# Side-chain changes in a minibinder against a Bacillota STAS/SEC14 domain-containing protein

A surface that mixes aromatic rings with positively charged side chains poses an awkward chemical problem: a partner has to shield the rings from water without stranding the charges beside them. Such a surface, on a STAS/SEC14 domain-containing protein from Bacillota, was the site for a series of variants of a helical, 91-residue minibinder. All structures were computed, and each verdict on binding is a prediction from a modeled interface rather than a measurement.

Target sequence: MLNRKSPGGSMFPYYYKGGEIHCLKFGSMYQRYDDFLKVMIAEEEFIRSTHKQLRVWVDFYKTDLKQEGLVVFVDFLLRIQEQLVKLSIVGLSFSNVYRCKKLLKKAGITLPVQFFKDPEDAKTWLVHERA

Starting binder sequence: SEEAIRRLKEIAWRSIERELRRFAKYVEGKTRRAGRLLPEVEREAGAIMGQLRRLPDSSSEEAVMGLALAALEVILDALEEVKEEEAAAAQ

Structure prediction before any mutation:
């Protein structure tokens, strides 16, 4: 099996507790919005190239998105949603969790999305088939 | 852990306080309607903050998150409403 790195730096494929997951490393970009956009666009192209159905978690730790950035992120999810089985998100402030939830609802995204503080919980949830 | 939940409650409390202060500052000097929203927002958000304070440290992260998001919904929806009213009046 040939391992590679995604544009954001995640090992691909990556297995957690026996399940394949993918991490969107959108963290540590602080207020550098252009860096976020570049990585997000590159990861979109990468995900499309896999032709796989993916369980994805997103790390926003130390990336401070404003409303516009959250809109762009939700638009990105809309463009790739057919390849997403489940999505978990860490690293958003409480205010940005609220804004993101509101945007997801407005966009009509129906895939399972969950927010966590702890990345281990986010990864565990992704590989869990049912409660 | 209870320590992690205690810290999360503190972070949630500070987040709500910050948005409430921002809202109060924003409506200062706006329309009479916007000014009348402040006591309502303070009452509703304050009640939820009271629930957050009373939440035991043995509670789940989900319980803390739920209260925090409920309080922020009160504040941030009101802020958006005032901004929309202001934009409409500026035409």
């Amino acid at each position: 099996m040939l391992n590679r790195k995604s544009p954001g730096g995640s090992m691909f494929p990556y297995y957690y507790k026996g399940g394949e997951i993918h991490c969107l490393k959108f963290g540590s970009m602080y207020q550098r919005y252009d860096d976020f956009l570049k990585v997000m666009i590159a990861e979109e192209e990468f995900i499309r190239s896999t032709h796989k159905q993916l369980r994805v978690w997103v790390d926003f730790y130390k990336t401070d998105l404003k409303q516009e950035g959250l809109v762009v992120f939700v638009d990105f999810l809309l463009r790739i949603q057919e390849q997403l089985v489940k999505l978990s998100i860490v690293g958003l402030s409480f205010s940005n969790v609220y804004r993101c939830k509101k945007l997801l609802k407005k966009a009509g995204i129906t895939l399972p999305v969950q927010f966590f503080k702890d990345p281990e919980d986010a990864k565990t949830w992704l590989v869990h088939e049912r409660a | 852990s209870e320590e992690a939940i205690r810290r999360l409650k503190e972070i949630a409390w500070r987040s709500i306080e910050r948005e409430l202060r921002r809202f109060a500052k924003y409506v200062e000097g706006k329309t009479r309607r916007a000014g009348r929203l402040l006591p309502e927002v303070e009452r509703e958000a304050g009640a939820i903050m009271g629930q957050l304070r009373r939440l035991p440290d043995s509670s789940s992260e989900e319980a803390v998150m739920g209260l925090a998001l409920a309080a922020l919904e009160v504040i941030l929806d009101a802020l958006e409403e005032v901004k929309e009213e202001e934009a409409a009046a500026a035409q």

Each design made one change to the best binder so far, called the reference, and was compared with it. The starting binder, which served as the first reference, could not be placed reliably on the target.

1. Leu69Pro put a proline into the binder's third helix, replacing a leucine whose contacts were unknown. The design was a poorer predicted binder and was set aside. It had no reliable placement either, but proline lacks the amide hydrogen needed for a helical hydrogen bond, so a disturbed helix was a plausible cause.

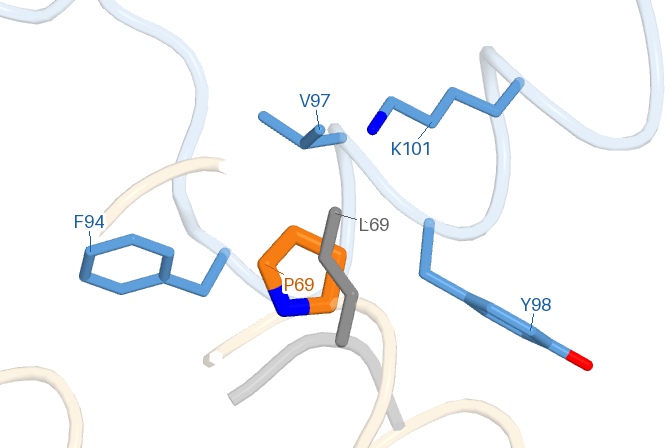
Leu69Pro is shown with the old binder side chain in gray, the new one in orange, and target Phe94, Val97, Tyr98 and Lys101 in blue. These views use one predicted model apiece and draw its polar contacts as dashes; the discussion ignores those that don't recur across predictions.

2. Ala12Gln exchanged a methyl group in the binder's first helix, with no assignable target partner, for a longer, polar side chain. The change was predicted to impair binding. The complex stayed uncertain, leaving it open whether size or polarity was responsible.

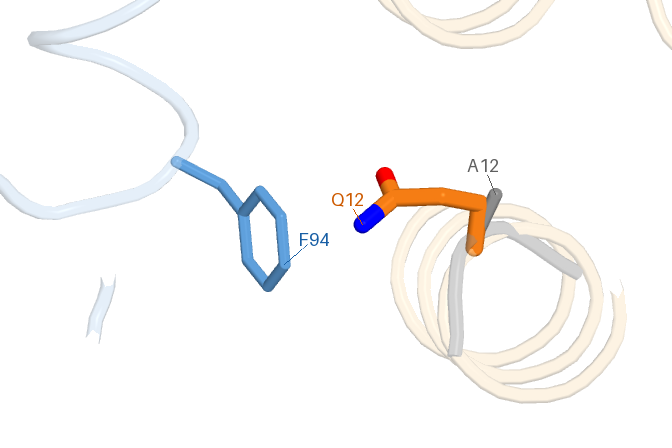
Ala12Gln is shown near target Phe94, with the old binder laid onto the new pose.

3. Glu73Asp shortened an acidic side chain in the binder's third helix by one methylene group; what the glutamate touched could not be established. The result was a predicted loss. No trustworthy interface emerged to explain it, although keeping the negative charge was evidently not enough to match the reference.

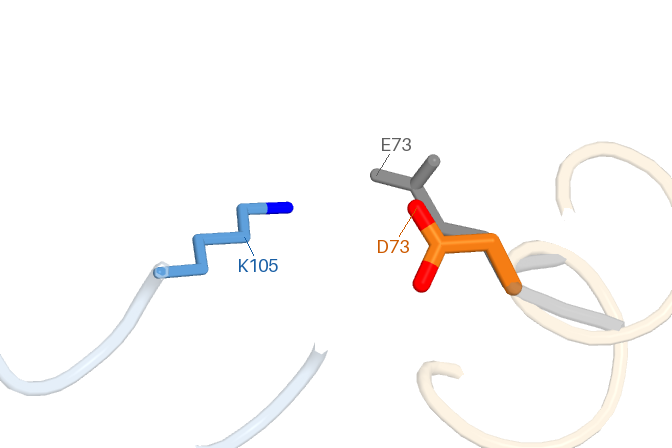
Glu73Asp appears with target Lys105, the old binder superimposed on the new pose.

4. Ala12Leu replaced the same first-helix alanine, still without known contacts, with a larger hydrophobic residue. This too was a poorer predicted binder, with no settled position on the target. Since a polar and a nonpolar replacement had both lost ground, added bulk seemed the likelier problem.

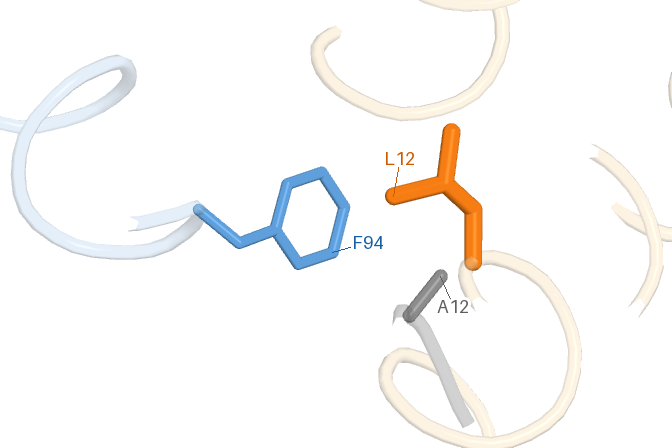
Ala12Leu is shown beside target Phe94.

5. Ala68Trp placed a large indole ring in the binder's third helix, at an alanine whose relation to the target was unresolved. Binding was predicted to suffer. The ring may have been hard to accommodate, but the model was too uncertain to show a specific clash.

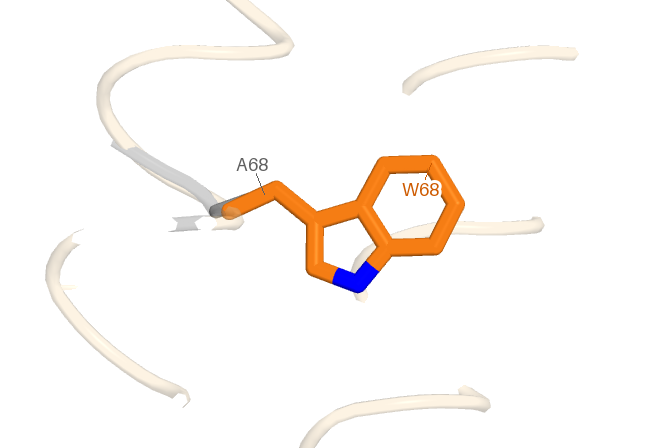
Ala68Trp is shown with the old binder laid onto the new pose and no target residue close enough to draw.

6. Arg22Ala removed a long, positively charged side chain of unknown contacts from the binder's first helix. Predicted binding was essentially unchanged, and the starting binder remained the reference. Shedding a positive charge might be expected to help against a basic surface, yet the binder's placement stayed ambiguous and no benefit appeared.

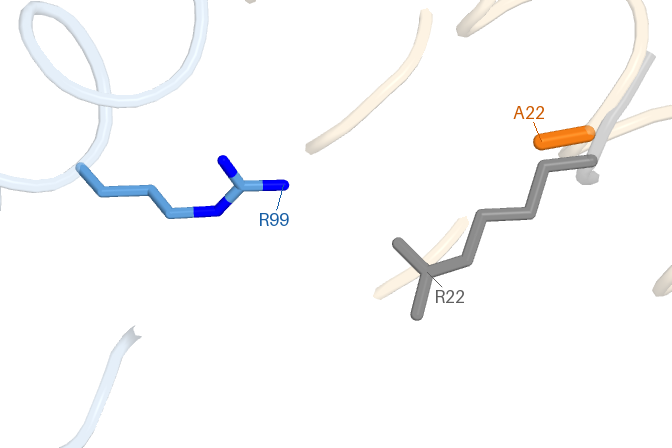
Arg22Ala is shown with target Arg99.

7. Ser15Ile swapped a small hydroxyl-bearing residue in the binder's first helix, again with no defined partner, for a branched hydrocarbon. It brought a predicted loss, so serine stayed. Isoleucine is bulky right next to the backbone and may have fitted poorly, though there were no dependable contacts to test that idea.

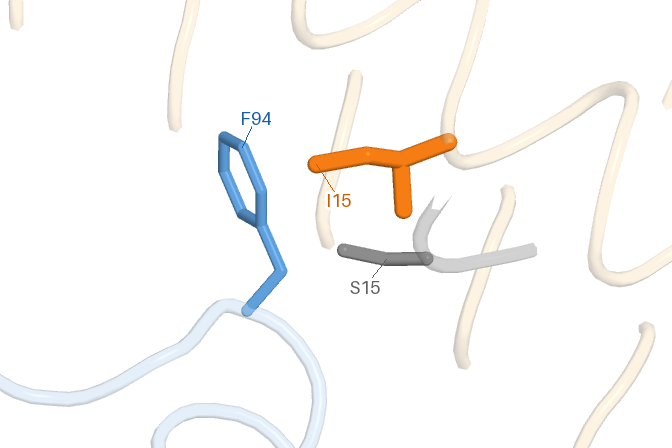
Ser15Ile is shown alongside target Phe94.

8. Glu73Trp traded the third-helix glutamate, its contacts still undetermined, for a large aromatic residue. The design was a poorer predicted binder than the start. Charge and shape had changed together, and the poorly defined complex could not separate their effects.

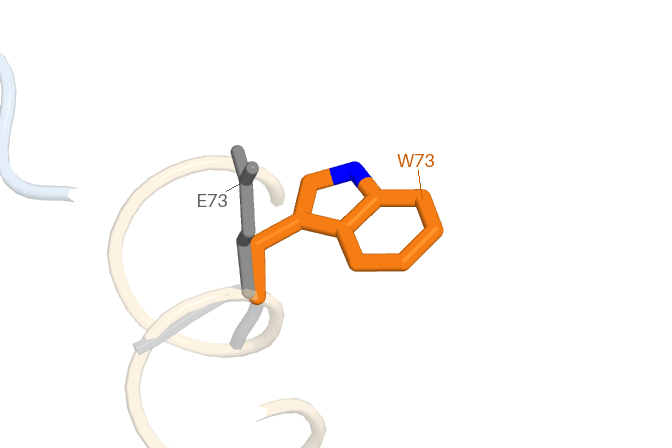
Glu73Trp is shown with the old binder superimposed on the new pose and no target residue within drawing distance.

9. Leu8Arg replaced a leucine of unassigned contacts in the binder's first helix with a longer, positively charged residue. The change was predicted to improve binding, and this design became the reference. The binder now took up a well-defined position, with Arg8 lying against target Phe94 and Lys117, the latter in a loop. Arginine has a flexible hydrocarbon stem beneath its charged tip, and that reach may have suited the space beside the ring and the lysine better than leucine's forked shape.

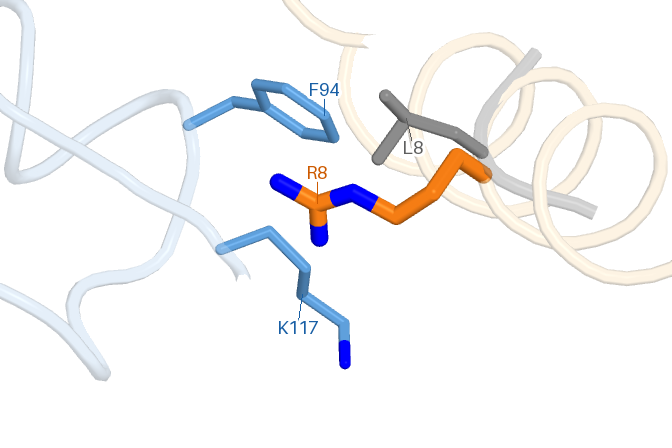
Leu8Arg is shown with target Phe94 and Lys117.

10. Leu72Val shortened a residue in the binder's third helix that rested against target Phe94. The predicted loss was large, and leucine was retained. With valine, the binder could no longer be placed with confidence. Valine reaches less far and is less comfortable in a helix, so it probably either left the ring poorly covered or weakened the supporting helix.

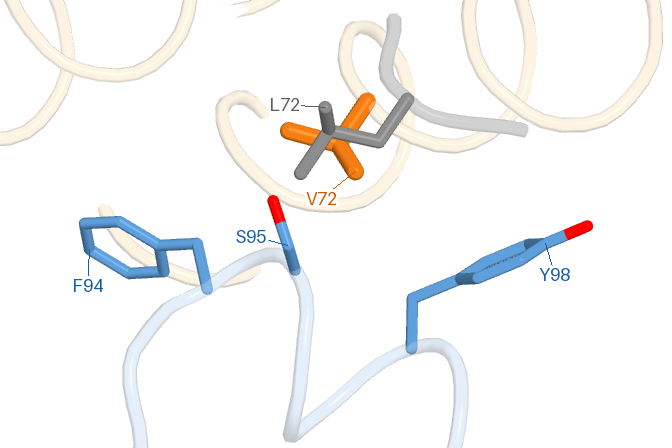
Leu72Val is shown with target Phe94, Ser95 and Tyr98.

11. Glu73Leu put a hydrophobic side chain where the binder's glutamate lay against target Tyr98. This was a far poorer predicted binder, and it was dropped. The defined binding arrangement disappeared, leaving no contacts to explain the loss. Proximity to an aromatic ring had evidently not made this a good place for leucine.

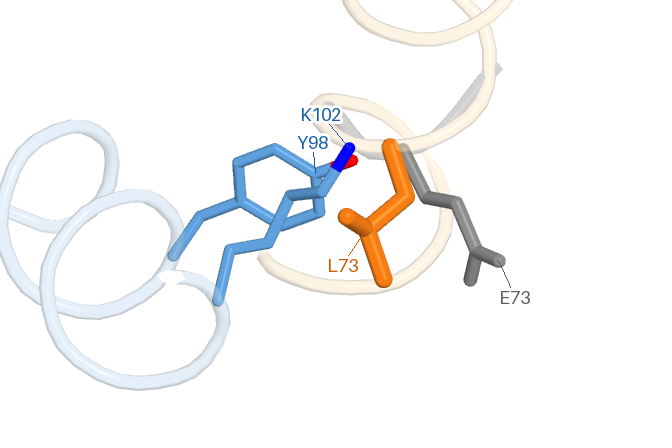
Glu73Leu appears with target Tyr98 and Lys102, the variant laid onto the earlier design's pose.

12. Ile11Glu introduced a negative charge in the binder's first helix, where isoleucine had touched target Phe94. A large predicted gain followed, making Leu8Arg/Ile11Glu the reference. Glu11 kept the contact with Phe94 and added a salt bridge to target Lys117. Elsewhere, binder Ser15 came against Phe94, while the charge of binder Arg8 now sat close to the like charge of Lys117. Glutamate probably suited this boundary because its methylene groups could lie on the ring while its carboxylate paired with the lysine, perhaps also offsetting the nearby repulsion.

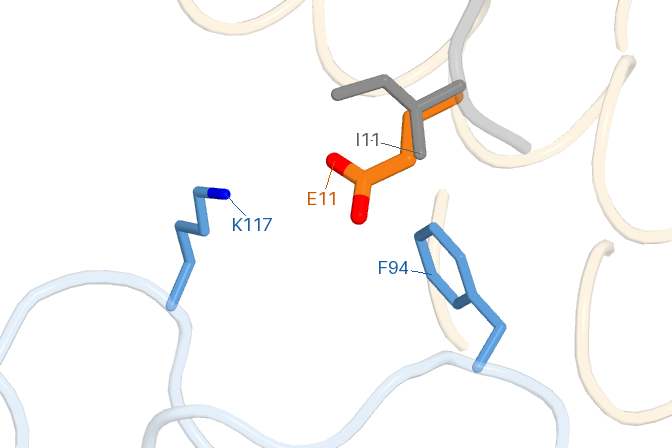
Ile11Glu is shown with target Phe94 and Lys117.

13. Glu73Gly removed altogether the binder side chain that leaned on target Tyr98. The design was a better predicted binder and took over as the reference. Gly73 only grazed the tyrosine, but farther along the helix binder Asp77 now packed against that ring, and binder Glu80 formed a salt bridge with target Lys102. Clearing the space may have let the helix settle more favorably, outweighing glycine's usual cost to helix stability. Mere shortening to aspartate had not helped, although that was tried in the starting binder.

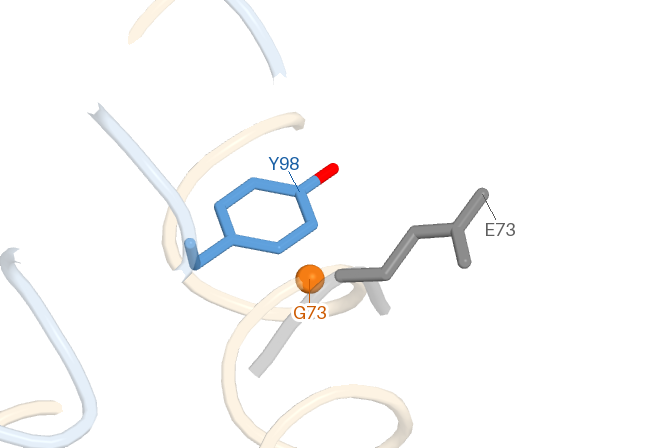
Glu73Gly is shown next to target Tyr98.

14. Gly35Ala added a methyl group in the binder's second helix, at a position with no persistent target contact. Predicted binding stayed about level, and the change was not carried forward. The alanine likewise made no steady contact. Alanine generally favors a helix more than glycine does, but any such benefit did not register at the interface.

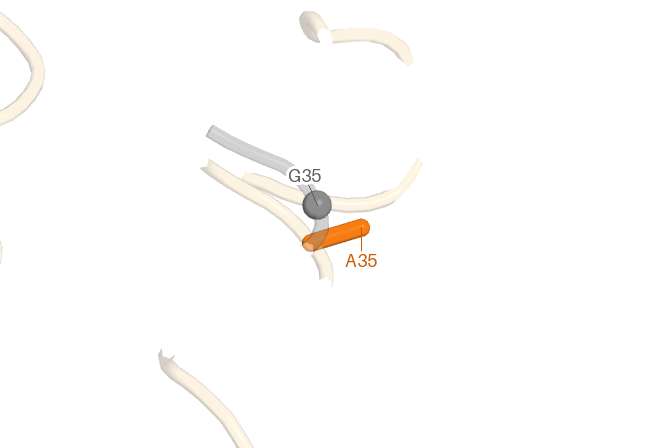
Gly35Ala is shown with no target residue near enough to draw.

15. Leu76Phe placed an aromatic ring in the binder's third helix, where leucine nestled against target Ser95, Tyr98 and Arg99. The change was predicted to impair binding and was not kept. Phenylalanine touched the same residues, but binder Asp77 lost its packing against Tyr98. The larger, more rigid side chain may have altered the local fit at the expense of its neighbor.

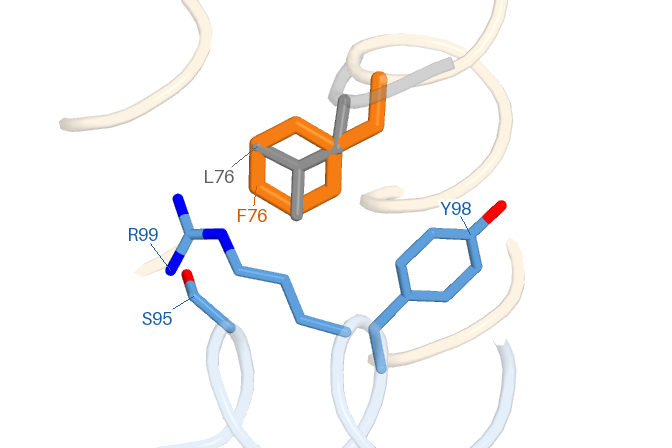
Leu76Phe is shown with target Ser95, Tyr98 and Arg99.

16. Arg8Met substituted a neutral, flexible side chain for the binder arginine that contacted target Phe94 and Lys117 and held its charge near the lysine's. The prediction was for no appreciable change, so the reference kept arginine. Met8 preserved the packing without the repulsion. Binder Glu61 also came against Lys117 and hydrogen-bonded to its backbone, but approached the like charge of target Asp121. These effects may have canceled, and the tie suggested that a long, flexible chain mattered more at position 8 than a positive charge.

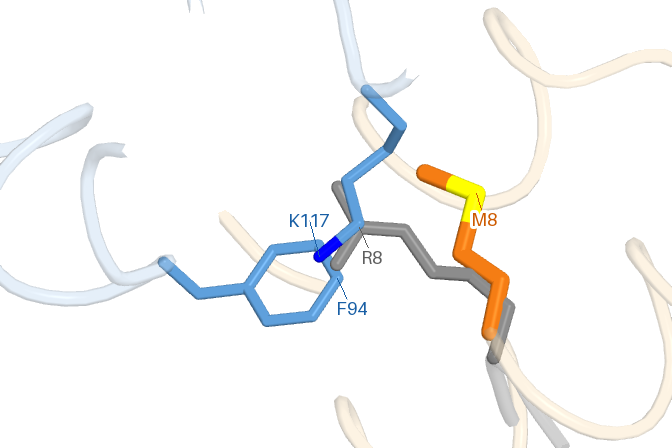
Arg8Met is shown with target Phe94 and Lys117.

17. Gly73Trp installed the largest side chain where the binder's glycine had only brushed target Tyr98. The outcome was a large predicted loss, and glycine stayed. The model no longer supported a definite complex, so crowding against the tyrosine could only be inferred. Tryptophan had also fared poorly here in the starting binder, consistent with a position that had little room to spare.

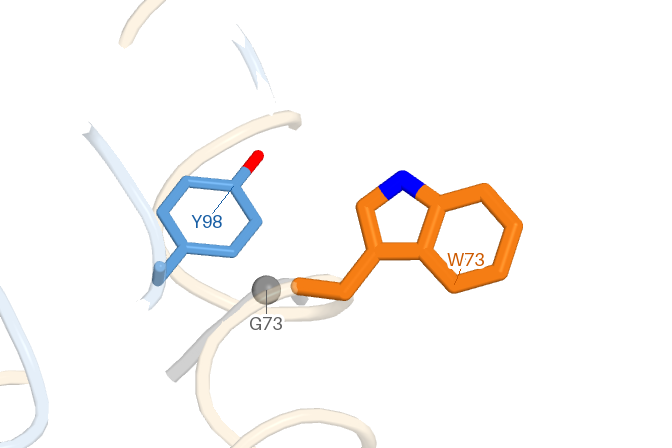
Gly73Trp is shown beside target Tyr98.

The best of the series was design 13, Leu8Arg/Ile11Glu/Glu73Gly, a far better predicted binder than the start, with a confidently modeled interface.

Final binder sequence: SEEAIRRRKEEAWRSIERELRRFAKYVEGKTRRAGRLLPEVEREAGAIMGQLRRLPDSSSEEAVMGLALAALGVILDALEEVKEEEAAAAQ

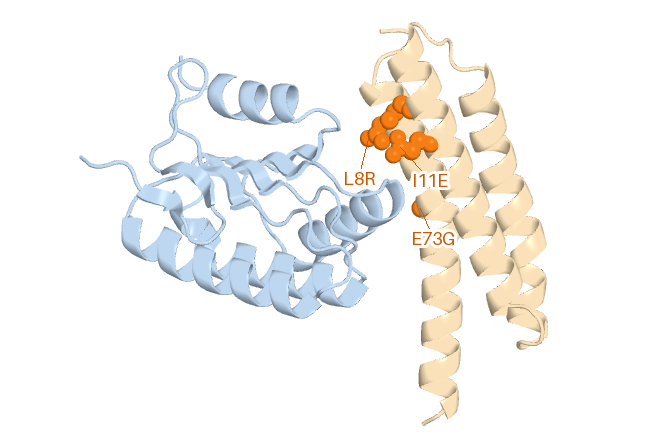
The whole final complex is shown with the target in pale blue, the binder in pale orange, and the Leu8Arg/Ile11Glu/Glu73Gly changes as orange spheres.

Taken together, the predictions favored a binder that surrounded target Phe94 with closely fitted side chains from its first and third helices. Binder Arg8, Glu11, Ala12, Ser15, Met65, Ala68 and Leu72 all touched that residue. Position 8 did best with a long, flexible side chain, arginine or methionine, and position 11 with a glutamate able to meet both the ring and target Lys117. Leucine was strongly preferred to valine at position 72. Small residues were favored at positions 12, 15 and 68, though those comparisons came from complexes of uncertain geometry.

Around target Tyr98, the predictions favored leucines at binder positions 69 and 76, with glycine at 73 between them. Leu69 covered target Val97, Tyr98 and Lys101, while Leu76 met Ser95, Tyr98 and Arg99. Acidic binder residues complemented the basic rim: Glu19 paired with target Arg99 and hydrogen-bonded to Ser95, Asp77 hydrogen-bonded to target Tyr98, and both Asp77 and Glu80 paired with target Lys102. Those acids were never varied, so their individual worth remained untested. The changes to avoid, by these predictions, were proline at 69, valine at 72, phenylalanine at 76, enlargement of the small residues facing Phe94, and aspartate or, especially, a bulky hydrophobic side chain at 73.